Engineer: The target is a peptidase inhibitor I78 family protein from Pseudomonas.

Target sequence: MREDDPARFGPFSLTRKISMTNEEVLQTLAHLVGTRYVPELKGTICALTGRTRVVGPNEMSTRDYDAERIQIKADADLMIQSFAFN

Starting nanobody, numbered sequentially along the chain: QWQLVESGGGLVQAGGSLRLSCTASGRTFSPALMGWYRQTAGNEREWVAYINVLGNARYADSVKGRFTISRDNAKNTVYLQMNSLKPEDTAVYYCAASEAQSGFLRSASNVDSWGQGTPVTVSS

Predicted structure:
């Protein structure tokens, strides 16, 4: 459930909020750059962003393109380098 | 992009100290990473240090133990405390910043915004 996604096409669903843009996701997640990745972080990212598809470093994703899927990028020491969307 | 304004450079004797400052402005959110590069004439810019929003820092081997990077998020300002300065530290020091999609500041290709540079001269 997205906190700020107001109903776009449903007159009776006015409590829905607009989903975060990818730019807003990056701003929300900026503090994680340079921190160590742990698998529990995926749930935290979902909660912070309202996104349901988050892929950790070194994890396989489905082969489909998903502009809203968050890919976590990390170095060999699991320090988070960046976030991408694909 | 952020506008980055450096200060604190100058002339100092070997063994001395300087503190550089850099303030980021122009956007409503802070850079994911802030840091410092330096450059001598005829050479590429060399990475010195970077720091994340939470205060986790990384340093080039040539400055470990002598330089300390810190960050004040309320002021969007990064500092470089340079101690035990050597003539080899003489350079123009550039503030650098990156966004969360760009990667670590150790690579210059990841730098999204550069400062204008502040010269540091360490005399023997």
């Amino acid at each position: 459930m997205r906190e700020d996604d107001p109903a776009r096409f449903g007159p009776f669903s006015l409590t829905r909020k607009i989903s975060m843009t990818n730019e807003e996701v990056l701003q929300t997640l900026a503090h994680l750059v340079g921190t160590r990745y742990v698998p529990e972080l995926k749930g935290t990212i979902c909660a912070l962003t309202g996104r349901t598809r988050v892929v950790g470093p070194n994890e396989m994703s489905t082969r489909d393109y998903d502009a809203e899927r968050i890919q976590i990028k990390a170095d060999a020491d699991l320090m988070i380098q960046s976030f991408a969307f694909n | 992009q952020w506008q980055l304004v450096e200060s604190g450079g100058g002339l100092v004797q070997a063994g001395g100290s300087l503190r550089l400052s850099c303030t980021a402005s122009g956007r409503t959110f802070s850079p994911a990473l802030m840091g410092w590069y330096r450059q001598t004439a005829g050479n590429e810019r060399e990475w010195v240090a970077y720091i994340n929003v939470l205060g986790n820092a990384r340093y080039a081997d040539s400055v470990k133990g002598r330089f300390t990077i810190s960050r004040d998020n309320a002021k969007n300002t990064v500092y470089l405390q340079m101690n035990s300065l050597k003539p080899e530290d003489t350079a123009v020091y550039y503030c650098a910043a990156s966004e969360a999609q760009s990667g670590f500041l150790r690579s210059a290709s990841n730098v999204d915004s550069w400062g204008q540079g502040t010269p540091v001269t360490v005399s023997s």

Analyst: All structures and binding outcomes here are computed predictions rather than measurements.

Engineer: The first step is Leu54Ile in the binder's CDR2, where the leucine only grazes the target's His31 and Thr35. What happens?

Analyst: It is predicted to weaken binding greatly, and no reliable bound arrangement emerges. Such light contacts don't explain the loss. Isoleucine branches closer to the backbone than leucine does, so it may disturb the shape of the loop.

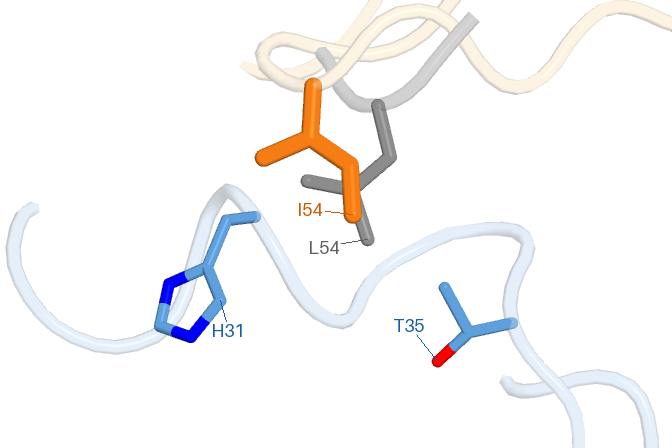
Leu54Ile, with the old side chain in gray, the new one in orange, and the target's His31 and Thr35 in blue. Only one of the repeated predictions is pictured each time, with dashes for its possible hydrogen bonds; the text goes by what most predictions agree on, which may be fewer bonds.

Engineer: What about Ala100Lys in CDR3? The alanine rests against the target's Leu26 and Ala30, and its backbone hydrogen-bonds to that of target Phe83.

Analyst: Predicted binding is far weaker, and the nanobody cannot be placed with confidence. A long, charged lysine probably has no room on that nonpolar patch, where the two backbones come so close.

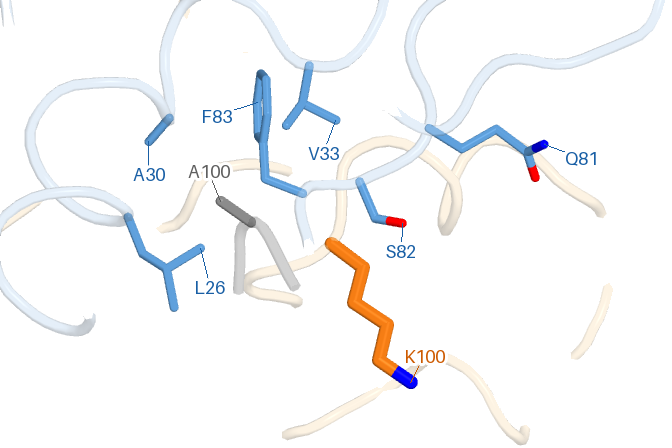
Ala100Lys laid onto the earlier pose, with target residues including Leu26, Ala30 and Phe83.

Engineer: The binder's Gly103 lightly brushes Gln81 and Ser82 on a target strand. How does Gly103Asp fare?

Analyst: It is expected to weaken binding sharply, leaving the bound position uncertain. Glycine needs little space and allows backbone bends that other residues resist, and CDR3 may depend on either property.

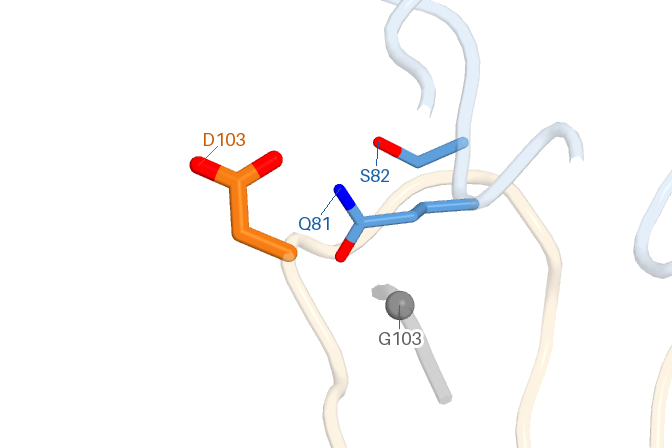
Gly103Asp superimposed on the earlier pose, beside target Gln81 and Ser82.

Engineer: Next door, Phe104 lies against the target's Asp75, Met79, Ile80 and Gln81. What does Phe104Leu do?

Analyst: It leaves predicted binding about the same, so the start remains the best design so far. Of those partners, leucine keeps only Gln81, which suggests that the ring's wider reach adds little.

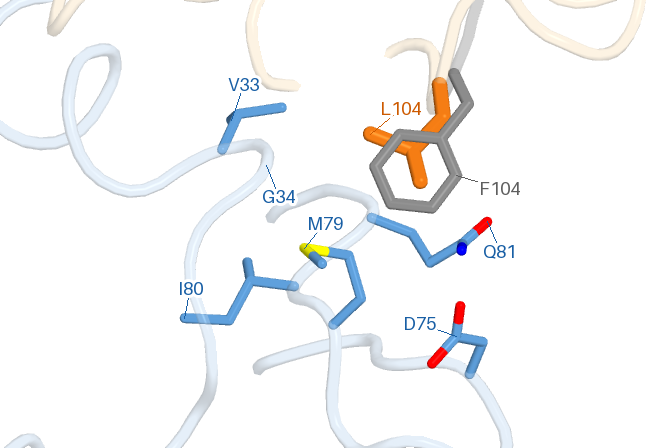
Phe104Leu with target residues including Asp75, Met79, Ile80 and Gln81.

Engineer: Back in CDR2, Val53 sits against the target's His31. What comes of Val53Thr?

Analyst: It is predicted to strengthen binding greatly, and this becomes the best design so far. Threonine hardly reaches His31, so the contacts don't account for the gain. Trading a methyl for a hydroxyl keeps the shape while adding polarity, which may suit a partly exposed position.

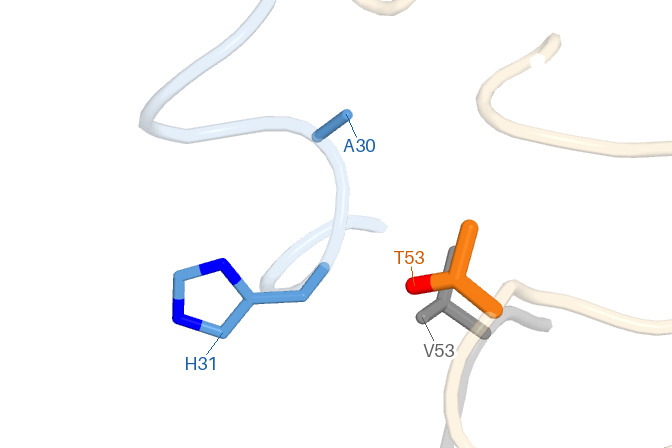
Val53Thr beside the target's Ala30 and His31.

Engineer: With Thr53 carried forward, the next mutation is Asn52Val. The asparagine makes a hydrogen bond to the backbone of target Val33.

Analyst: Modelled binding weakens a great deal, with no dependable placement on the target. Valine's side chain cannot form hydrogen bonds, so it probably leaves that backbone group without a partner.

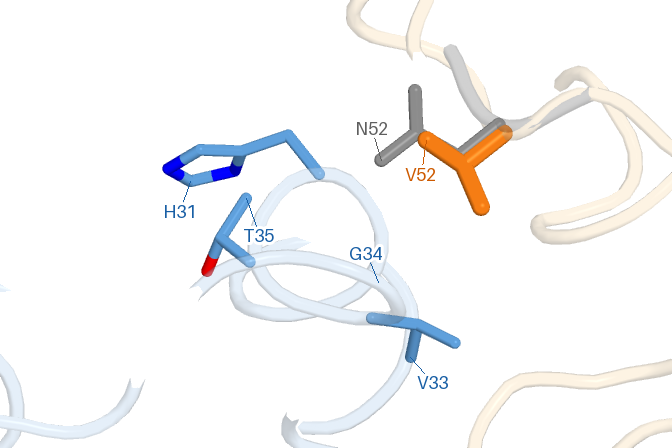
Asn52Val laid onto the earlier pose, with target His31, Val33, Gly34 and Thr35.

Engineer: And Phe104Ile? In the best design so far, the phenylalanine contacts the target's Met79, Ile80 and Gln81.

Analyst: That is predicted to weaken binding. Isoleucine rests on Gln81 and forms a hydrogen bond with it, backbone to backbone, but the binder's Ala32 loses its contact with target Val33. Since leucine is tolerated here, the branch near the backbone may be shifting how the nanobody sits.

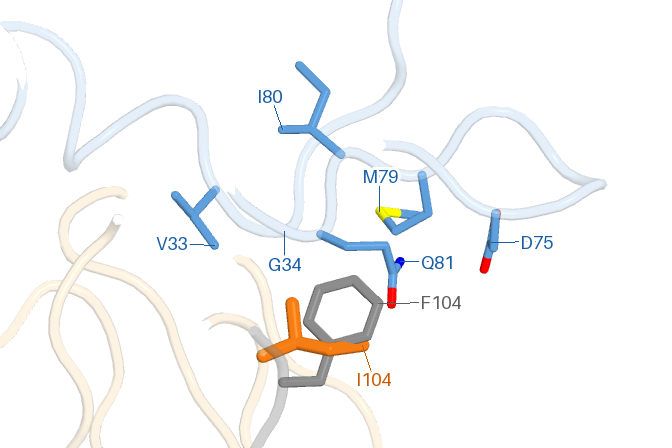
Phe104Ile with target residues including Val33, Met79, Ile80 and Gln81.

Engineer: Take Gln101Val + Phe104Leu. Gln101 in CDR3 leans on target Leu26, and Phe104 covers the target's Met79 through Gln81.

Analyst: The pair is expected to weaken binding and is not kept. Valine still meets Leu26, and leucine meets Gln81. Phe104Leu alone is neutral in the starting design, so suspicion falls on the shorter, branched valine, though no variant isolates it.

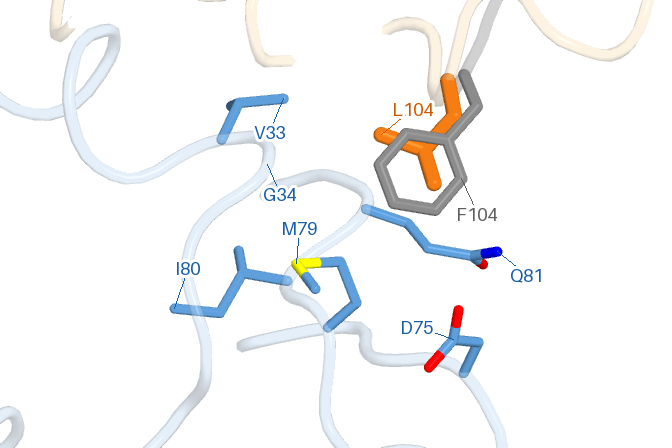
The Phe104Leu mutation of this pair, with target residues including Met79, Ile80 and Gln81.

Engineer: In CDR1, what about Phe29Ser + Pro31Ile? Phe29 lies on Gln27 of the target helix, while Pro31 has no lasting contact with the target.

Analyst: Predicted binding falls steeply, and no trustworthy complex results. Serine gives up a broad aromatic surface, and replacing proline may loosen the loop. Either or both could be responsible.

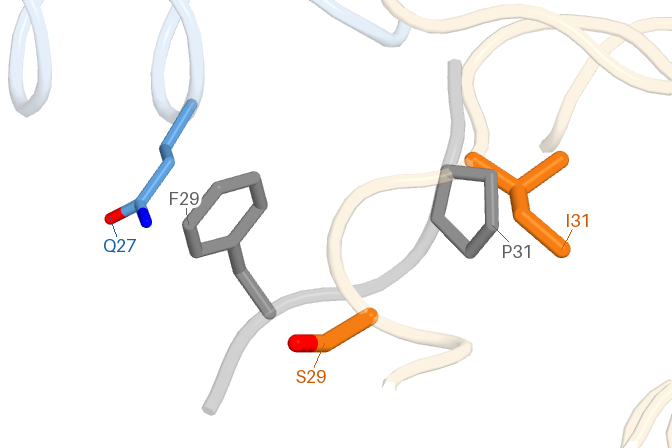
Phe29Ser + Pro31Ile with the target's Gln27.

Engineer: Next is Glu99Ser + Phe104Leu. Glu99 in CDR3 has no consistent target partner, and Phe104 again lies along the target's Met79 through Gln81.

Analyst: Together they are predicted to strengthen binding, and both join Thr53 in the best design so far. Ser99 also lacks a steady partner, while Leu104 rests on Gln81. Elsewhere, the binder's Phe29 now reaches target Glu23, and its Asn52 gains a hydrogen bond to the backbone of target His31. Removing the glutamate may let the loops settle differently, but the gain belongs to the pair.

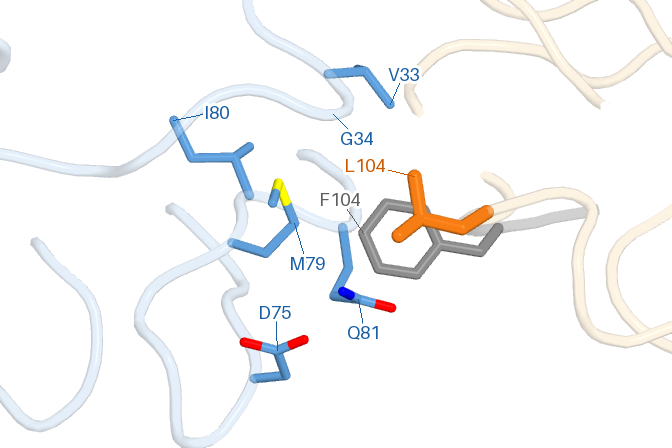
The Phe104Leu mutation of this step, with target residues including Val33, Gly34 and Gln81.

Engineer: From that design, how does Gly103Arg do? The glycine still just skims the target's Gln81 and Ser82.

Analyst: It is predicted to weaken binding severely, and the nanobody finds no convincing position. With both aspartate and arginine faring badly, limited space or backbone geometry is a likelier cause than the sign of the charge.

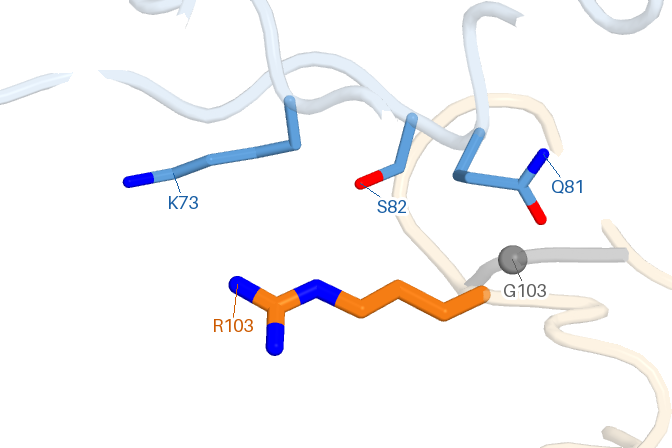
Gly103Arg with the target's Lys73, Gln81 and Ser82.

Engineer: Consider Phe29Tyr + Ala32Gly in CDR1. Phe29 contacts the target's Glu23 and Gln27, and Ala32 fits against its Ala30 and Val33.

Analyst: Computed binding is much weaker. Tyrosine keeps both partners and the binder's Leu104 picks up target Val33, but glycine retains only a faint touch on Ala30. Losing the alanine methyl may leave a gap or make the loop too flexible, although the tyrosine hydroxyl could also contribute.

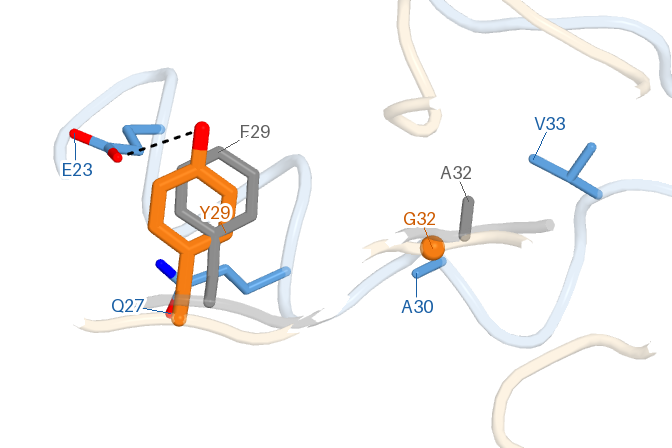
Phe29Tyr + Ala32Gly with target Glu23, Gln27, Ala30 and Val33.

Engineer: Ser102 in CDR3 makes only glancing contact with target Ser82. What does Ser102Tyr bring?

Analyst: It is expected to weaken binding by a wide margin. Tyrosine touches Ser82 just as lightly, so the contacts offer no explanation. Perhaps the large ring interferes with the loop's own conformation.

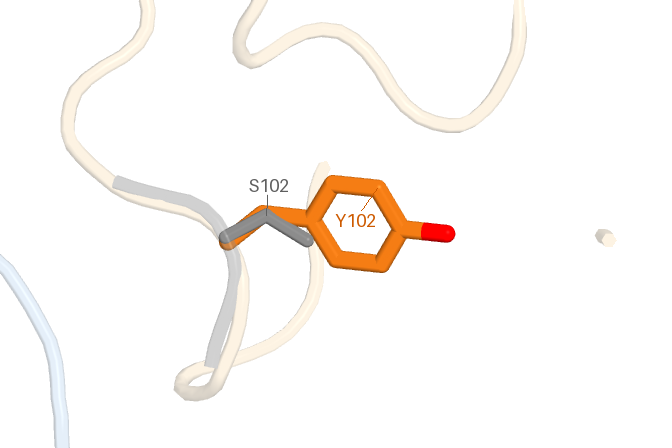
Ser102Tyr, with no target residue near enough to be drawn.

Engineer: What about Leu54Gly? In the best design so far, that leucine rests against the target's His31.

Analyst: This mutation is predicted to strengthen binding, and it is carried forward. Glycine scarcely meets His31, but the binder's Thr53 gains a hydrogen bond to the His31 backbone, and its Leu104 gains contact with target Val33. Glycine may let CDR2 turn more easily toward the target, which would also fit the poor result with the more restrictive isoleucine.

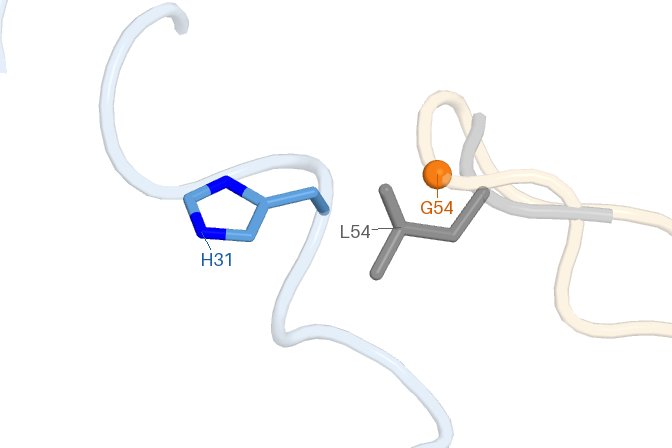
Leu54Gly beside the target's His31.

Engineer: Then comes Asn52Tyr. The asparagine now lies against target His31 and hydrogen-bonds to the backbones of both His31 and Val33.

Analyst: Predicted binding weakens drastically, with no well-defined complex. Tyrosine can form hydrogen bonds, but its hydroxyl sits at the far end of a bulky ring. Taken with the valine result, this suggests that the site needs a short polar side chain.

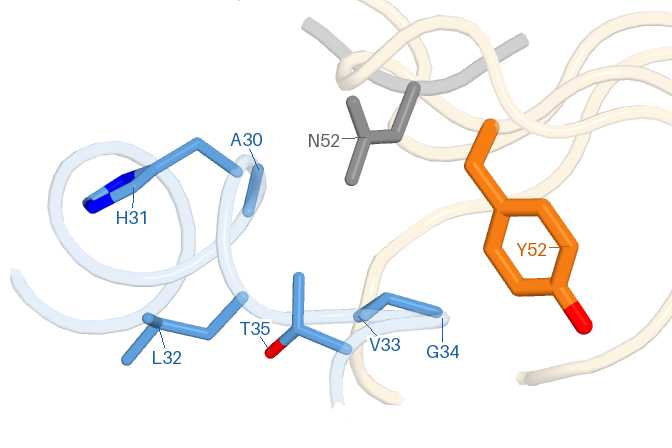
Asn52Tyr with the target's Ala30 through Thr35.

Engineer: Arg58 in CDR2 is only marginally in contact with the target's Gly34 and Met79. How does Arg58Met compare?

Analyst: Modelled binding is essentially unchanged, so arginine stays. Methionine makes no persistent contact with the target, and the positive charge seems to matter little at this edge of the interface.

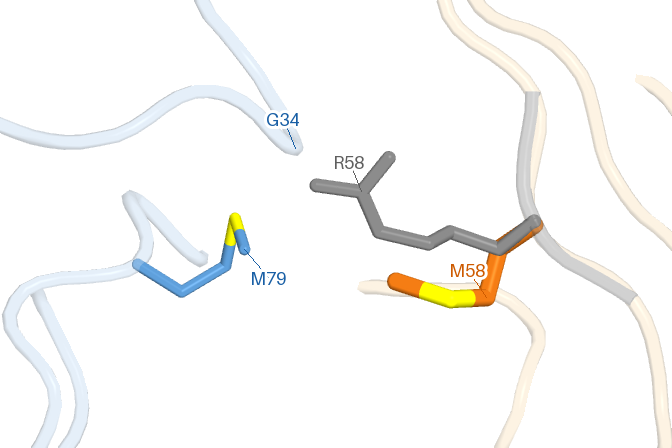
Arg58Met with the target's Gly34 and Met79.

Engineer: And Gln101Met, where the glutamine rests on target Leu26?

Analyst: It is predicted to leave binding about level, and glutamine is retained. Methionine keeps Leu26 and also reaches target Phe85, without a clear benefit. Both side chains are long and flexible, which may be enough to cover the leucine.

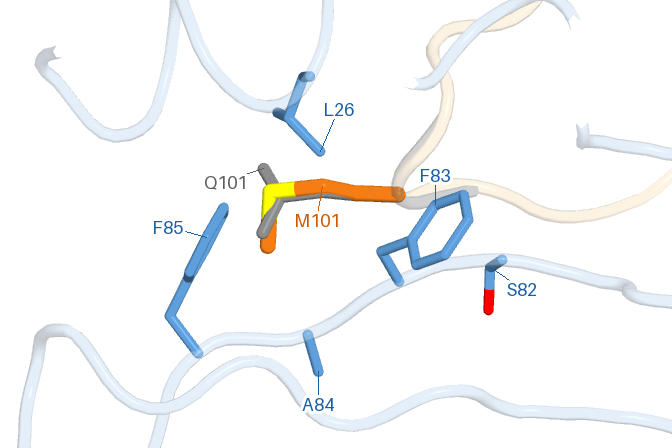
Gln101Met with target residues including Leu26, Phe83 and Phe85.

Engineer: What happens with Leu33Tyr + Gly103Asn? Leu33 in CDR1 sits against target Val33, and Gly103 brushes the target's Gln81 and Ser82.

Analyst: The combination is predicted to weaken binding greatly, and its placement is unreliable. That matches the other replacements of Gly103, but tyrosine could also crowd Val33, and this step cannot separate the two effects.

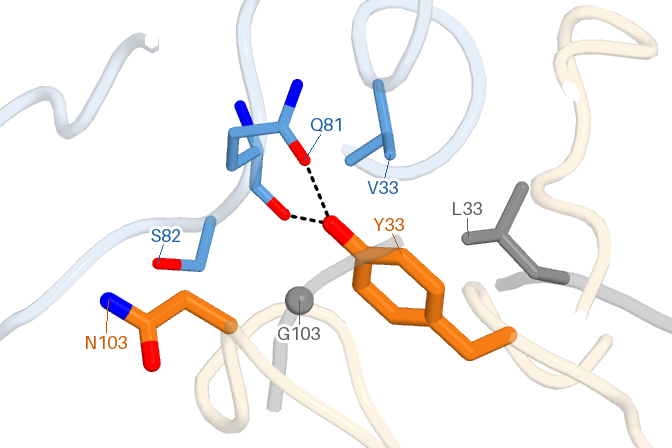
Leu33Tyr + Gly103Asn with target Val33, Gln81 and Ser82.

Engineer: How about Ala100Ile + Gln101Tyr? Both original residues contact target Leu26, and Ala100 keeps its backbone hydrogen bond to target Phe83.

Analyst: Expected binding is far weaker, and no credible bound structure appears. The added bulk may hold CDR3 away from the target strand, as lysine at position 100 might, though neither mutation can be blamed alone.

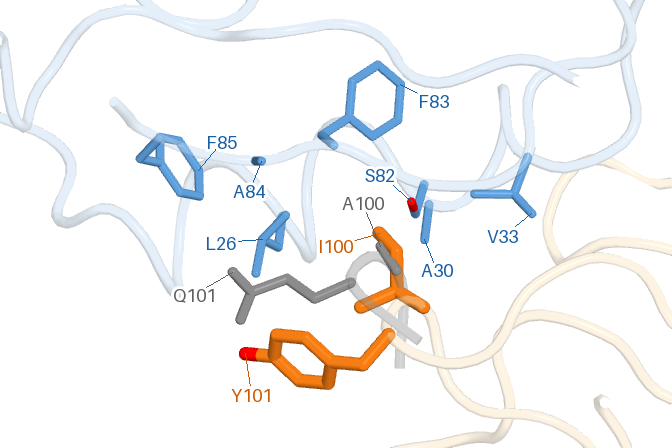
Ala100Ile + Gln101Tyr with target residues including Leu26, Ala30, Phe83 and Phe85.

Engineer: Which design comes out best overall?

Analyst: The one carrying Val53Thr + Leu54Gly + Glu99Ser + Phe104Leu. It is predicted to bind far more strongly than the start, and its interface is modelled with confidence.

Its sequence is: QWQLVESGGGLVQAGGSLRLSCTASGRTFSPALMGWYRQTAGNEREWVAYINTGGNARYADSVKGRFTISRDNAKNTVYLQMNSLKPEDTAVYYCAASSAQSGLLRSASNVDSWGQGTPVTVSS

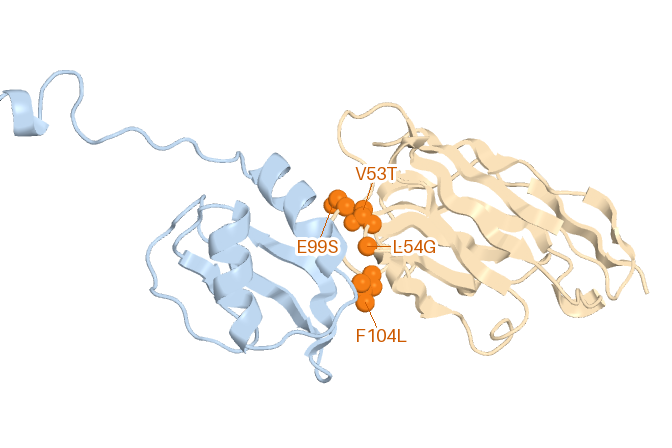
The whole final complex, with the target in pale blue, the binder in pale orange and the side chains that differ from the start as orange spheres.

Engineer: So what does this target want from a binder?

Analyst: The predictions favor compact residues that bring the loops close enough to hydrogen-bond with the target's backbone. In CDR2, that means a short polar Asn52 for the backbones of target His31 and Val33, Thr53 for the His31 backbone, and a flexible Gly54, with Asn56 resting on target Thr35. In CDR3, a small Ala100 sits on target Leu26 and pairs with the backbone of target Phe83, while Ser102 and Gly103 are best left small despite their faint contacts.

Side-chain packing surrounds those bonds. In CDR1, the aromatic Phe29 lies on the target's Glu23, Glu24 and Gln27, Ala32 meets its Ala30, and Leu33 meets its Val33, although these binder positions are only varied in pairs. Glutamine and methionine serve about equally at binder position 101. Leucine suffices at 104 to cover the target's Val33, Gly34 and Gln81, and is favored together with Ser99.

The predictions argue against bulky or charged replacements at binder positions 100 and 103, tyrosine at 102, valine or tyrosine at 52, and isoleucine at 54 or 104. On this target, an extra contact need not improve predicted binding, and a residue that hardly touches the surface can still be very sensitive to change.